# Editing a minibinder against a t-SNARE coiled-coil protein

The target, a t-SNARE coiled-coil homology domain-containing protein or one domain of it: MLVGKGAVREMSNDIDKVIREIDQITQSKIDRVADKIDSELNSCGRELTNAASTLSQIKPLMDRLVAQVGQNAPDHVQILVTSIAQEVMSKVIAAGGNVDEVQKNIKDVDKLTDEIDNLTDEIDKLTNKIDEITDKYQK

The starting binder, 68 residues long: MKSYNSKIDEIRERYGDGFVFKKIDYDPDEIDDFFDEIKELLKEFLKVLEDNNLDADIIKDILDLVEN

Co-folded model of the target and the binder:
């Protein structure tokens, strides 16, 4: 049984069709998902950066405020102010830790979008290589 | 040929339409709740300063940071 050039040509055309379908899926679904991830990460990143900036500014101002009260207020007011300031700073530290954790998670997801882009590039390169191979057999 | 099919299956399994929502665990309400709690404590702080005729300029600056 001879495998003729007609059978090789038909296999090459079928491979080309599958390769084109792979490219369409990659561009129409994976690239759009990556763009959506990037858009959501950008929006979340700006909000978290603003939150971290605000939280970082509170401590030096609170330290000045407590010192000012310590110089000017009766003892019972100083005790109350110190208690409230400690509670404020406890909440600032907890919020800052939460913001830091979310920022790390966002950075990890950003790396995954880079991996999607790299995989897409690999598929494109393999598609071109298959076309080169099939062209050689058609000679 | 097997190389292409294997890579496509890997991409579809790893990066399918629903994967985005599973990988992002961010709740903006939790951060807003922290700021709301901080704001309420700062308002209590302000009331203590005002009731005792103490300088409130710094606490008002802190409140402006949190509210903006």
């Amino acid at each position: 049984m001879l495998v003729g050039k007609g059978a090789v040509r038909e296999m090459s055309n079928d491979i080309d069709k599958v390769i084109r379908e792979i490219d369409q899926i990659t561009q129409s679904k994976i690239d759009r998902v990556a763009d959506k991830i990037d858009s959501e990460l950008n929006s979340c990143g700006r909000e978290l950066t603003n939150a971290a900036s605000t939280l970082s500014q509170i401590k030096p101002l609170m330290d000045r405020l407590v010192a000012q009260v310590g110089q000017n207020a009766p003892d019972h007011v100083q005790i109350l102010v110190t208690s409230i300031a400690q509670e404020v700073m406890s909440k600032v530290i907890a919020a800052g830790g939460n913001v830091d954790e979310v920022q790390k998670n966002i950075k990890d997801v950003d790396k995954l979008t880079d991996e999607i882009d790299n995989l897409t590039d690999e598929i494109d390169k393999l598609t071109n290589k298959i076309d080169e191979i099939t062209d050689k057999y058609q000679k | 040929m097997k190389s292409y099919n294997s890579k496509i299956d890997e991409i579809r399994e790893r990066y399918g339409d629903g994967f985005v929502f599973k990988k992002i665990d961010y709740d903006p309400d939790e951060i807003d709740d922290f700021f709301d709690e901080i704001k309420e404590l700062l308002k209590e702080f302000l009331k203590v300063l005002e009731d005792n005729n103490l300088d409130a300029d710094i606490i008002k600056d802190i409140l402006d940071l949190v509210e903006n």

The site runs along the target's helices, where hydrophobic residues such as Leu55, Leu65, Ile84 and Val102 lie among polar ones such as Gln68, Lys91 and Asn98. The binder meets it with three helices and their neighbouring loops.

Nothing here is measured in a lab: both the structures and the outcomes are computed. Each round edits the parent sequence, meaning the best design so far, and is compared with it.

## Round 1: D17F

D17F is predicted to preserve affinity for the target. The binder's Asp17 sits in the loop after the first helix and has no stable contact. Phenylalanine reaches the target's Val33, and the binder's Phe34 and Ile38 pick up extra packing. These hydrophobic contacts bring no clear benefit, and the edit is not kept.

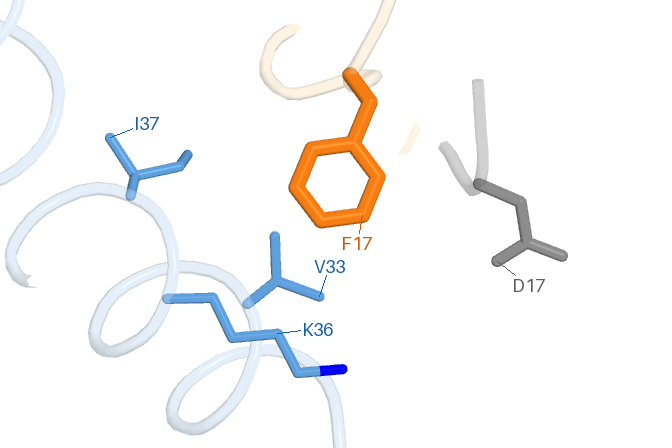
D17F near the target's Val33, Lys36 and Ile37, with the old binder laid onto the new pose, the old side chain gray, the new one orange and target residues blue. The close-ups each come from a single predicted structure, whose polar contacts are dashed; a bond that most other predictions lack is treated as absent in the text.

## Round 2: L49V

Following L49V, the target is expected to be bound less well. Leu49, in the binder's second helix, only grazes the target's Leu65, Val69 and Val81. The shorter valine loses even that, and the binder's Glu44 leaves the target's Ile84. Leucine may fill useful space, and it also suits a helix better than valine does. Leu49 stays.

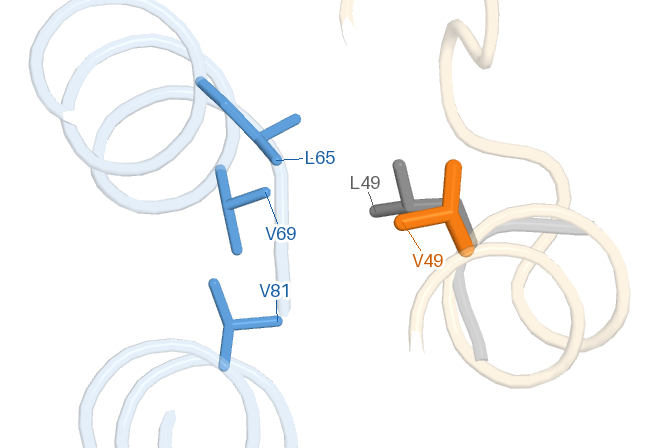
L49V beside the target's Leu65, Val69 and Val81.

## Round 3: F35K

If F35K is applied, predicted binding drops sharply. Phe35, in the binder's second helix, rests against the target's Ala51, Thr54 and Leu55. With lysine, no reliable bound arrangement emerges. A likely reason is that this largely nonpolar patch suits a nonpolar ring and offers nothing to balance a buried charge. The edit is dropped.

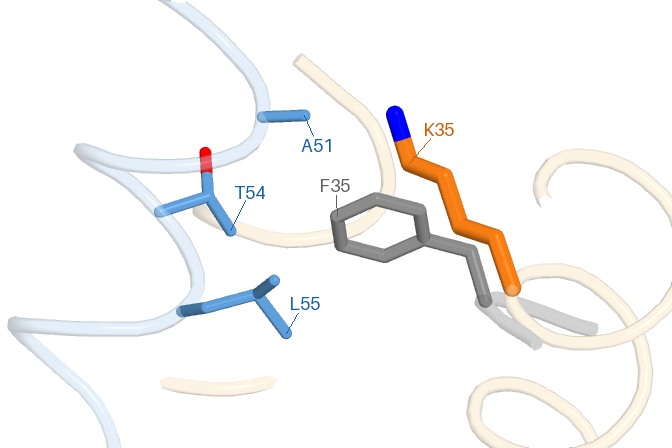
F35K laid onto the earlier design's pose, with the target's Ala51, Thr54 and Leu55.

## Round 4: E10K

E10K is predicted to enhance affinity. Neither residue at this first-helix position holds a contact with the target, but the pose shifts. The binder's Lys22 forms a salt bridge with the target's Asp108 and its Ile24 gains the target's Ile106, while its Tyr4 leaves the target's Ile130. Reversing the charge may suit this acidic stretch of the target, though the effect would be indirect. Lys10 enters the parent sequence.

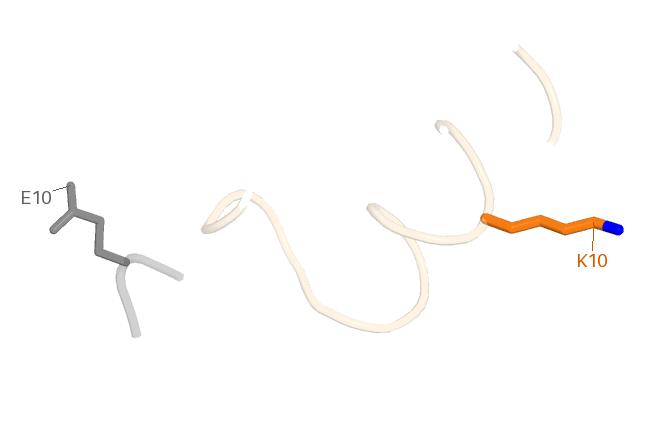
E10K, with the old binder laid onto the new pose and no target residue close enough to draw.

## Round 5: D55S

After D55S, the modelled binder holds the target less well than the parent sequence does. Asp55, in the loop before the binder's third helix, packs against and hydrogen-bonds to the target's Gln68. Serine makes no lasting contact, perhaps because it is too short, and the Lys22 salt bridge also disappears. Asp55 is retained.

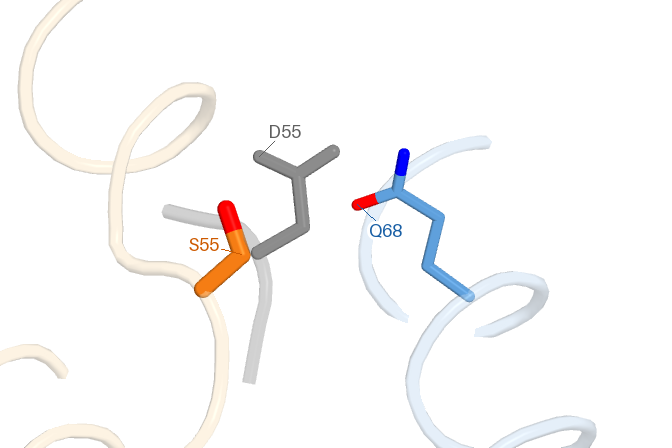
D55S beside the target's Gln68.

## Round 6: E44D and I59Q

With E44D and I59Q together, computed binding falls steeply. In the parent sequence, second-helix Glu44 lies against the target's Ile84, and third-helix Ile59 against the target's Leu65. The variant has no dependable pose. Aspartate shortens one side chain and glutamine makes the other polar, so either could spoil hydrophobic packing. Neither is kept.

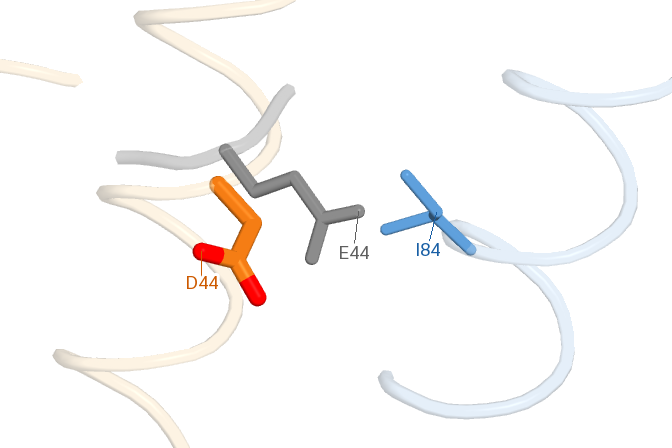
E44D beside the target's Ile84.

## Round 7: Y4Q

Y4Q is predicted to leave affinity about the same. Tyr4, in the binder's first helix, now only brushes the target's Ile37 and Val109, and glutamine has no consistent contact. The pose shifts and the Lys22 salt bridge is lost, which suggests that neither the ring nor that bridge is essential. The parent sequence stands.

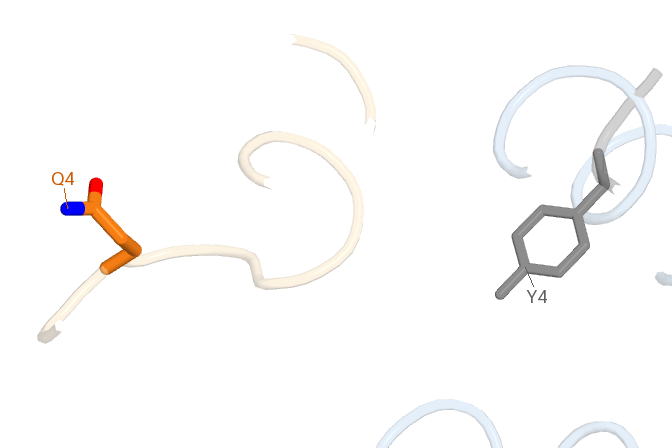
Y4Q, with the old binder laid onto the new pose and no target residue near enough to show.

## Round 8: Y4F and N5S

Following Y4F and N5S, the target is expected to be bound more weakly. In a shifted pose, the binder's Phe4 meets the target's Ile123 and its Tyr15 gains the target's Ile37. Its position 5 stays out of contact. The Lys22 salt bridge breaks, but that carried no clear cost in round 7, so the contacts do not explain the decline. Both edits are discarded.

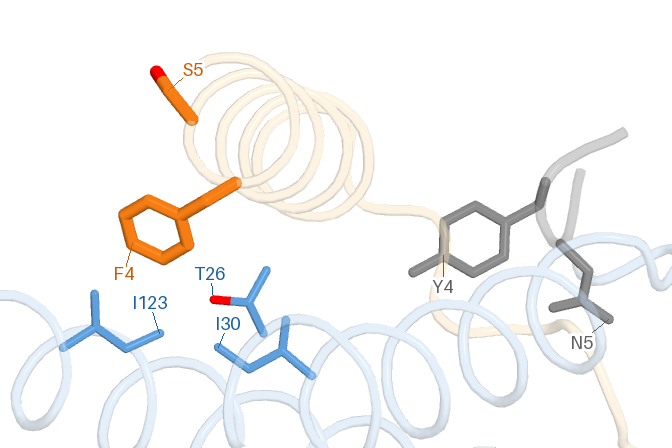
Y4F and N5S with the target's Thr26, Ile30 and Ile123, the old binder laid onto the new pose.

## Round 9: E44Y and F45W

If E44Y and F45W are applied, predicted binding goes far down. Beside Glu44 in the binder's second helix, Phe45 nestles among the target's Met62, Leu65, Val81, Ile84 and Ala85. No trustworthy pose is found with the two larger residues. Tryptophan may overfill that pocket, although tyrosine could also be responsible. The pair is dropped.

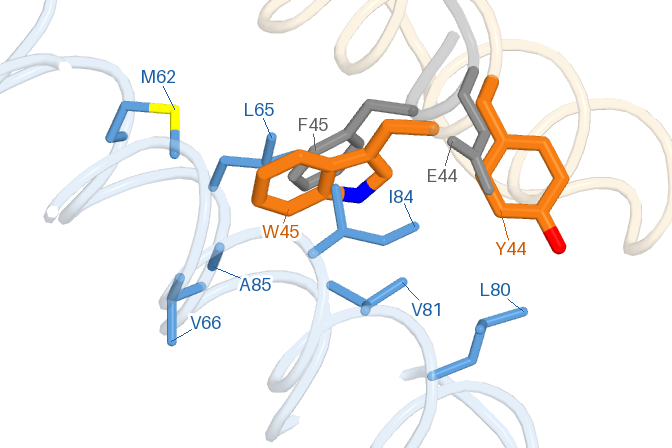
F45W and E44Y with the target's Met62, Leu65, Val66, Leu80, Val81, Ile84 and Ala85.

## Round 10: F35Y

F35Y is predicted to reduce affinity greatly. Tyrosine adds only a hydroxyl to the binder ring that sits on the target's Ala51, Thr54 and Leu55, yet the complex can no longer be placed with confidence. Taken with F35K, this suggests a snug patch that tolerates polar groups poorly. Phe35 stays.

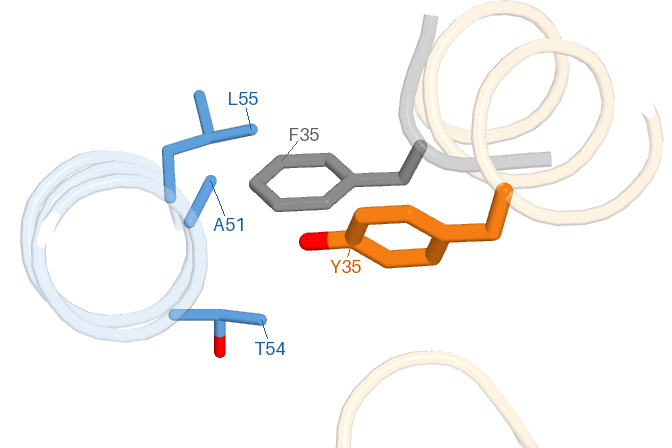
F35Y beside the target's Ala51, Thr54 and Leu55.

## Round 11: P28L

Following P28L, the target is expected to be bound better. Pro28, in the binder's second helix, has no stable contact, whereas leucine reaches the target's Cys44. As the pose shifts, the binder's Tyr15, Asp27 and Ile31 gain the target's Ile116, Val102 and Val99, respectively. The Lys22 salt bridge goes, as does the packing of the binder's Ile24 on the target's Ile106 and Val109.

Leucine plausibly helps twice, adding hydrophobic surface and restoring the backbone hydrogen-bond donor that proline lacks. Leu28 joins Lys10 in the parent sequence.

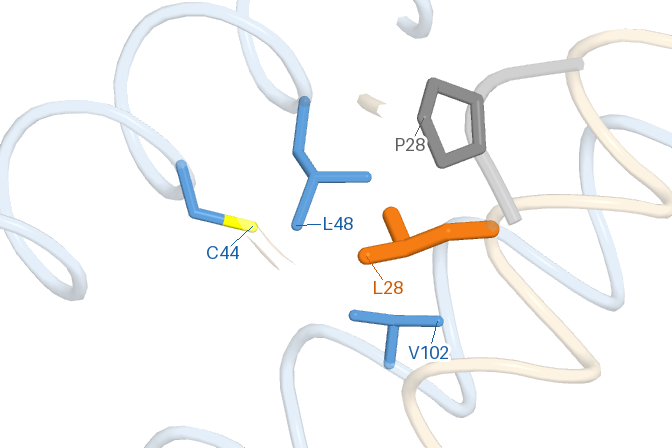
P28L with the target's Cys44, Leu48 and Val102, the old binder laid onto the new pose.

## Round 12: E30G

If E30G is applied, predicted binding stays flat. Glu30, in the binder's second helix, hydrogen-bonds to the target's Asn98, which glycine scarcely reaches. Elsewhere, the binder's Tyr4 gains the target's Leu126. The hydrogen bond may be worth little because water can replace it. The edit is not carried forward.

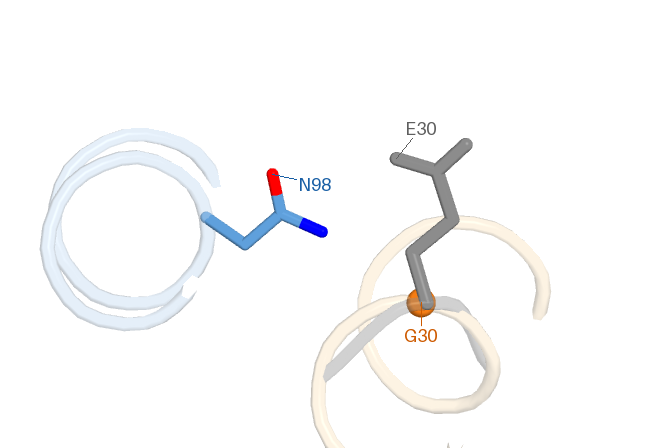
E30G beside the target's Asn98.

## Round 13: K7L

K7L is predicted to keep affinity roughly unchanged. Lys7, in the binder's first helix, has no persistent contact at this stage, while leucine settles against the target's Leu119. As in round 1, a new hydrophobic contact away from the middle of the interface seems to add little. Lys7 remains.

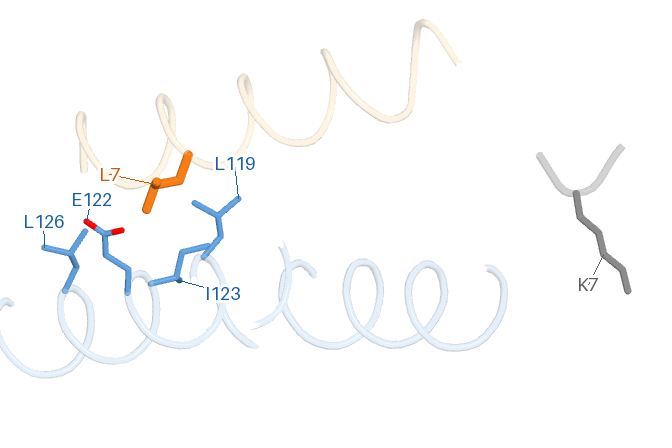
K7L near the target's Leu119, Glu122, Ile123 and Leu126, with the old binder laid onto the new pose.

## Round 14: E30R and L41F

After E30R and L41F, modelled binding is weaker than for the parent sequence. In the binder's second helix, Arg30 lies against the target's Asn98 without the former hydrogen bond. Phe41 keeps leucine's contacts with the target's Glu87 and Val88 and adds Ile84 and Lys91, but the binder's Leu28 loses the target's Cys44. Losing the hydrogen bond was tolerated in round 12, so added bulk or charge may be the problem. The edits cannot be judged separately, and neither is kept.

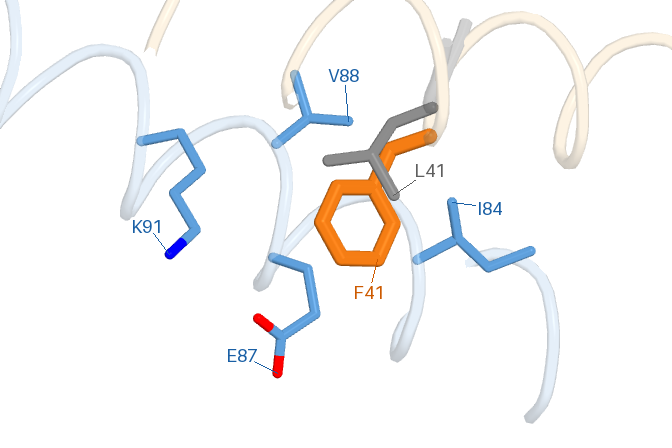
L41F with the target's Ile84, Glu87, Val88 and Lys91.

## Round 15: D17E and E37A

With D17E and E37A applied, computed binding holds level. The binder's loop position 17 still makes no contact. In its second helix, Ala37 keeps touching the target's Lys91 but cannot form glutamate's salt bridge, while its first-helix Ile11 gains the target's Ile116. The bridge appears dispensable, at least in this pairing. The parent sequence is unchanged.

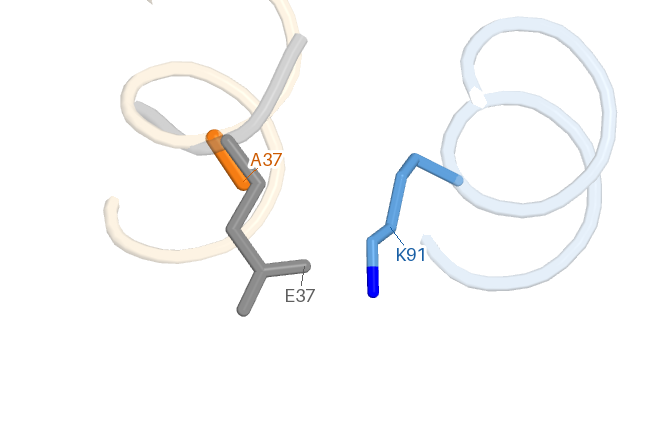
E37A beside the target's Lys91.

## Round 16: V48A

V48A is predicted to lower affinity. Val48, in the binder's second helix, covers the target's Leu80, which alanine hardly reaches. The binder's Met1 and Ile11 gain the target's Val18 and Ile116, but its Leu28 again loses the target's Cys44. Extra first-helix contacts apparently cannot make up for thinner packing along the second helix. Val48 stays.

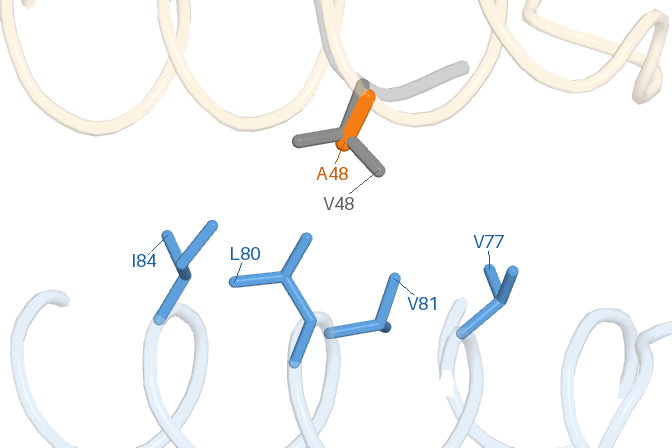
V48A with the target's Val77, Leu80, Val81 and Ile84.

## Round 17: V20I and I62L

Following V20I and I62L, the target is expected to be bound more tightly. In the binder's second helix, Ile20 keeps valine's contact with the target's Val109 and extends to Asn105 and Asp108. In the third, Leu62 keeps the target's Ile58 and Leu61 but gives up Met62. The binder's Leu42 and Phe45 also lose the target's Val88 and Ala85, respectively. These modest changes of shape may improve the fit, though neither edit can be credited alone. Both are kept.

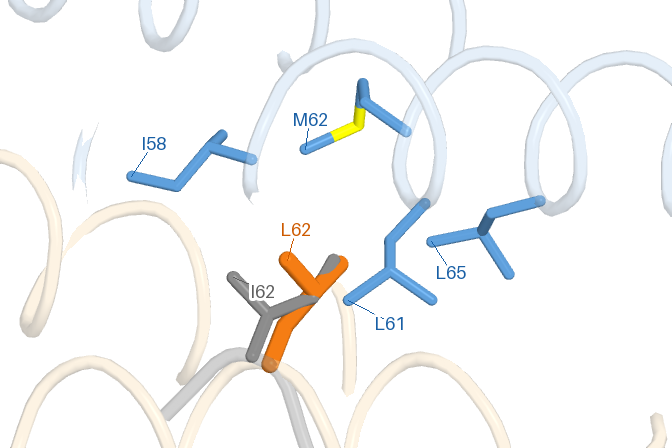
I62L with the target's Ile58, Leu61, Met62 and Leu65.

## What this target wants from a binder

The best design overall carries E10K, V20I, P28L and I62L. It has a confidently modelled interface and is predicted to bind far better than the starting binder.

Its sequence: MKSYNSKIDKIRERYGDGFIFKKIDYDLDEIDDFFDEIKELLKEFLKVLEDNNLDADIIKDLLDLVEN

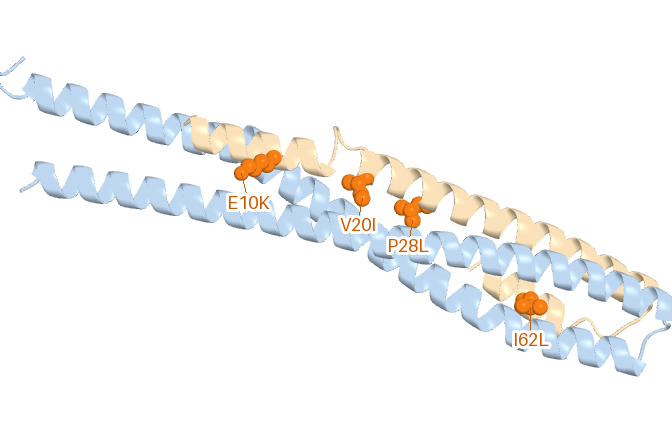
The whole final complex, with the target pale blue, the binder pale orange and side chains that differ from the start as orange spheres.

The predictions favor a closely fitted hydrophobic stripe along the binder's second helix. That means phenylalanine at 35 against the target's Ala51, Thr54 and Leu55, leucine at 28 by the target's Cys44 and Val102, and enough aliphatic bulk at 48 and 49, as valine and leucine provide. Binder Phe45 and Ile59 also look worth keeping, though they were only changed in pairs, and the same caveat applies to the benefit of Ile20 and Leu62.

Among the binder's polar residues, the predictions favor Asp55 facing the target's Gln68 and lysine over glutamate at 10. The side-chain bonds made by its Glu30 and Glu37 seem optional, and extra hydrophobic contact at 7 or 17 offers little.

The changes to avoid, by these predictions, are a charge or hydroxyl at binder position 35, smaller side chains at 48, 49 or 55, and the paired substitutions tried at 4 and 5, 30 and 41, 44 and 45, and 44 and 59.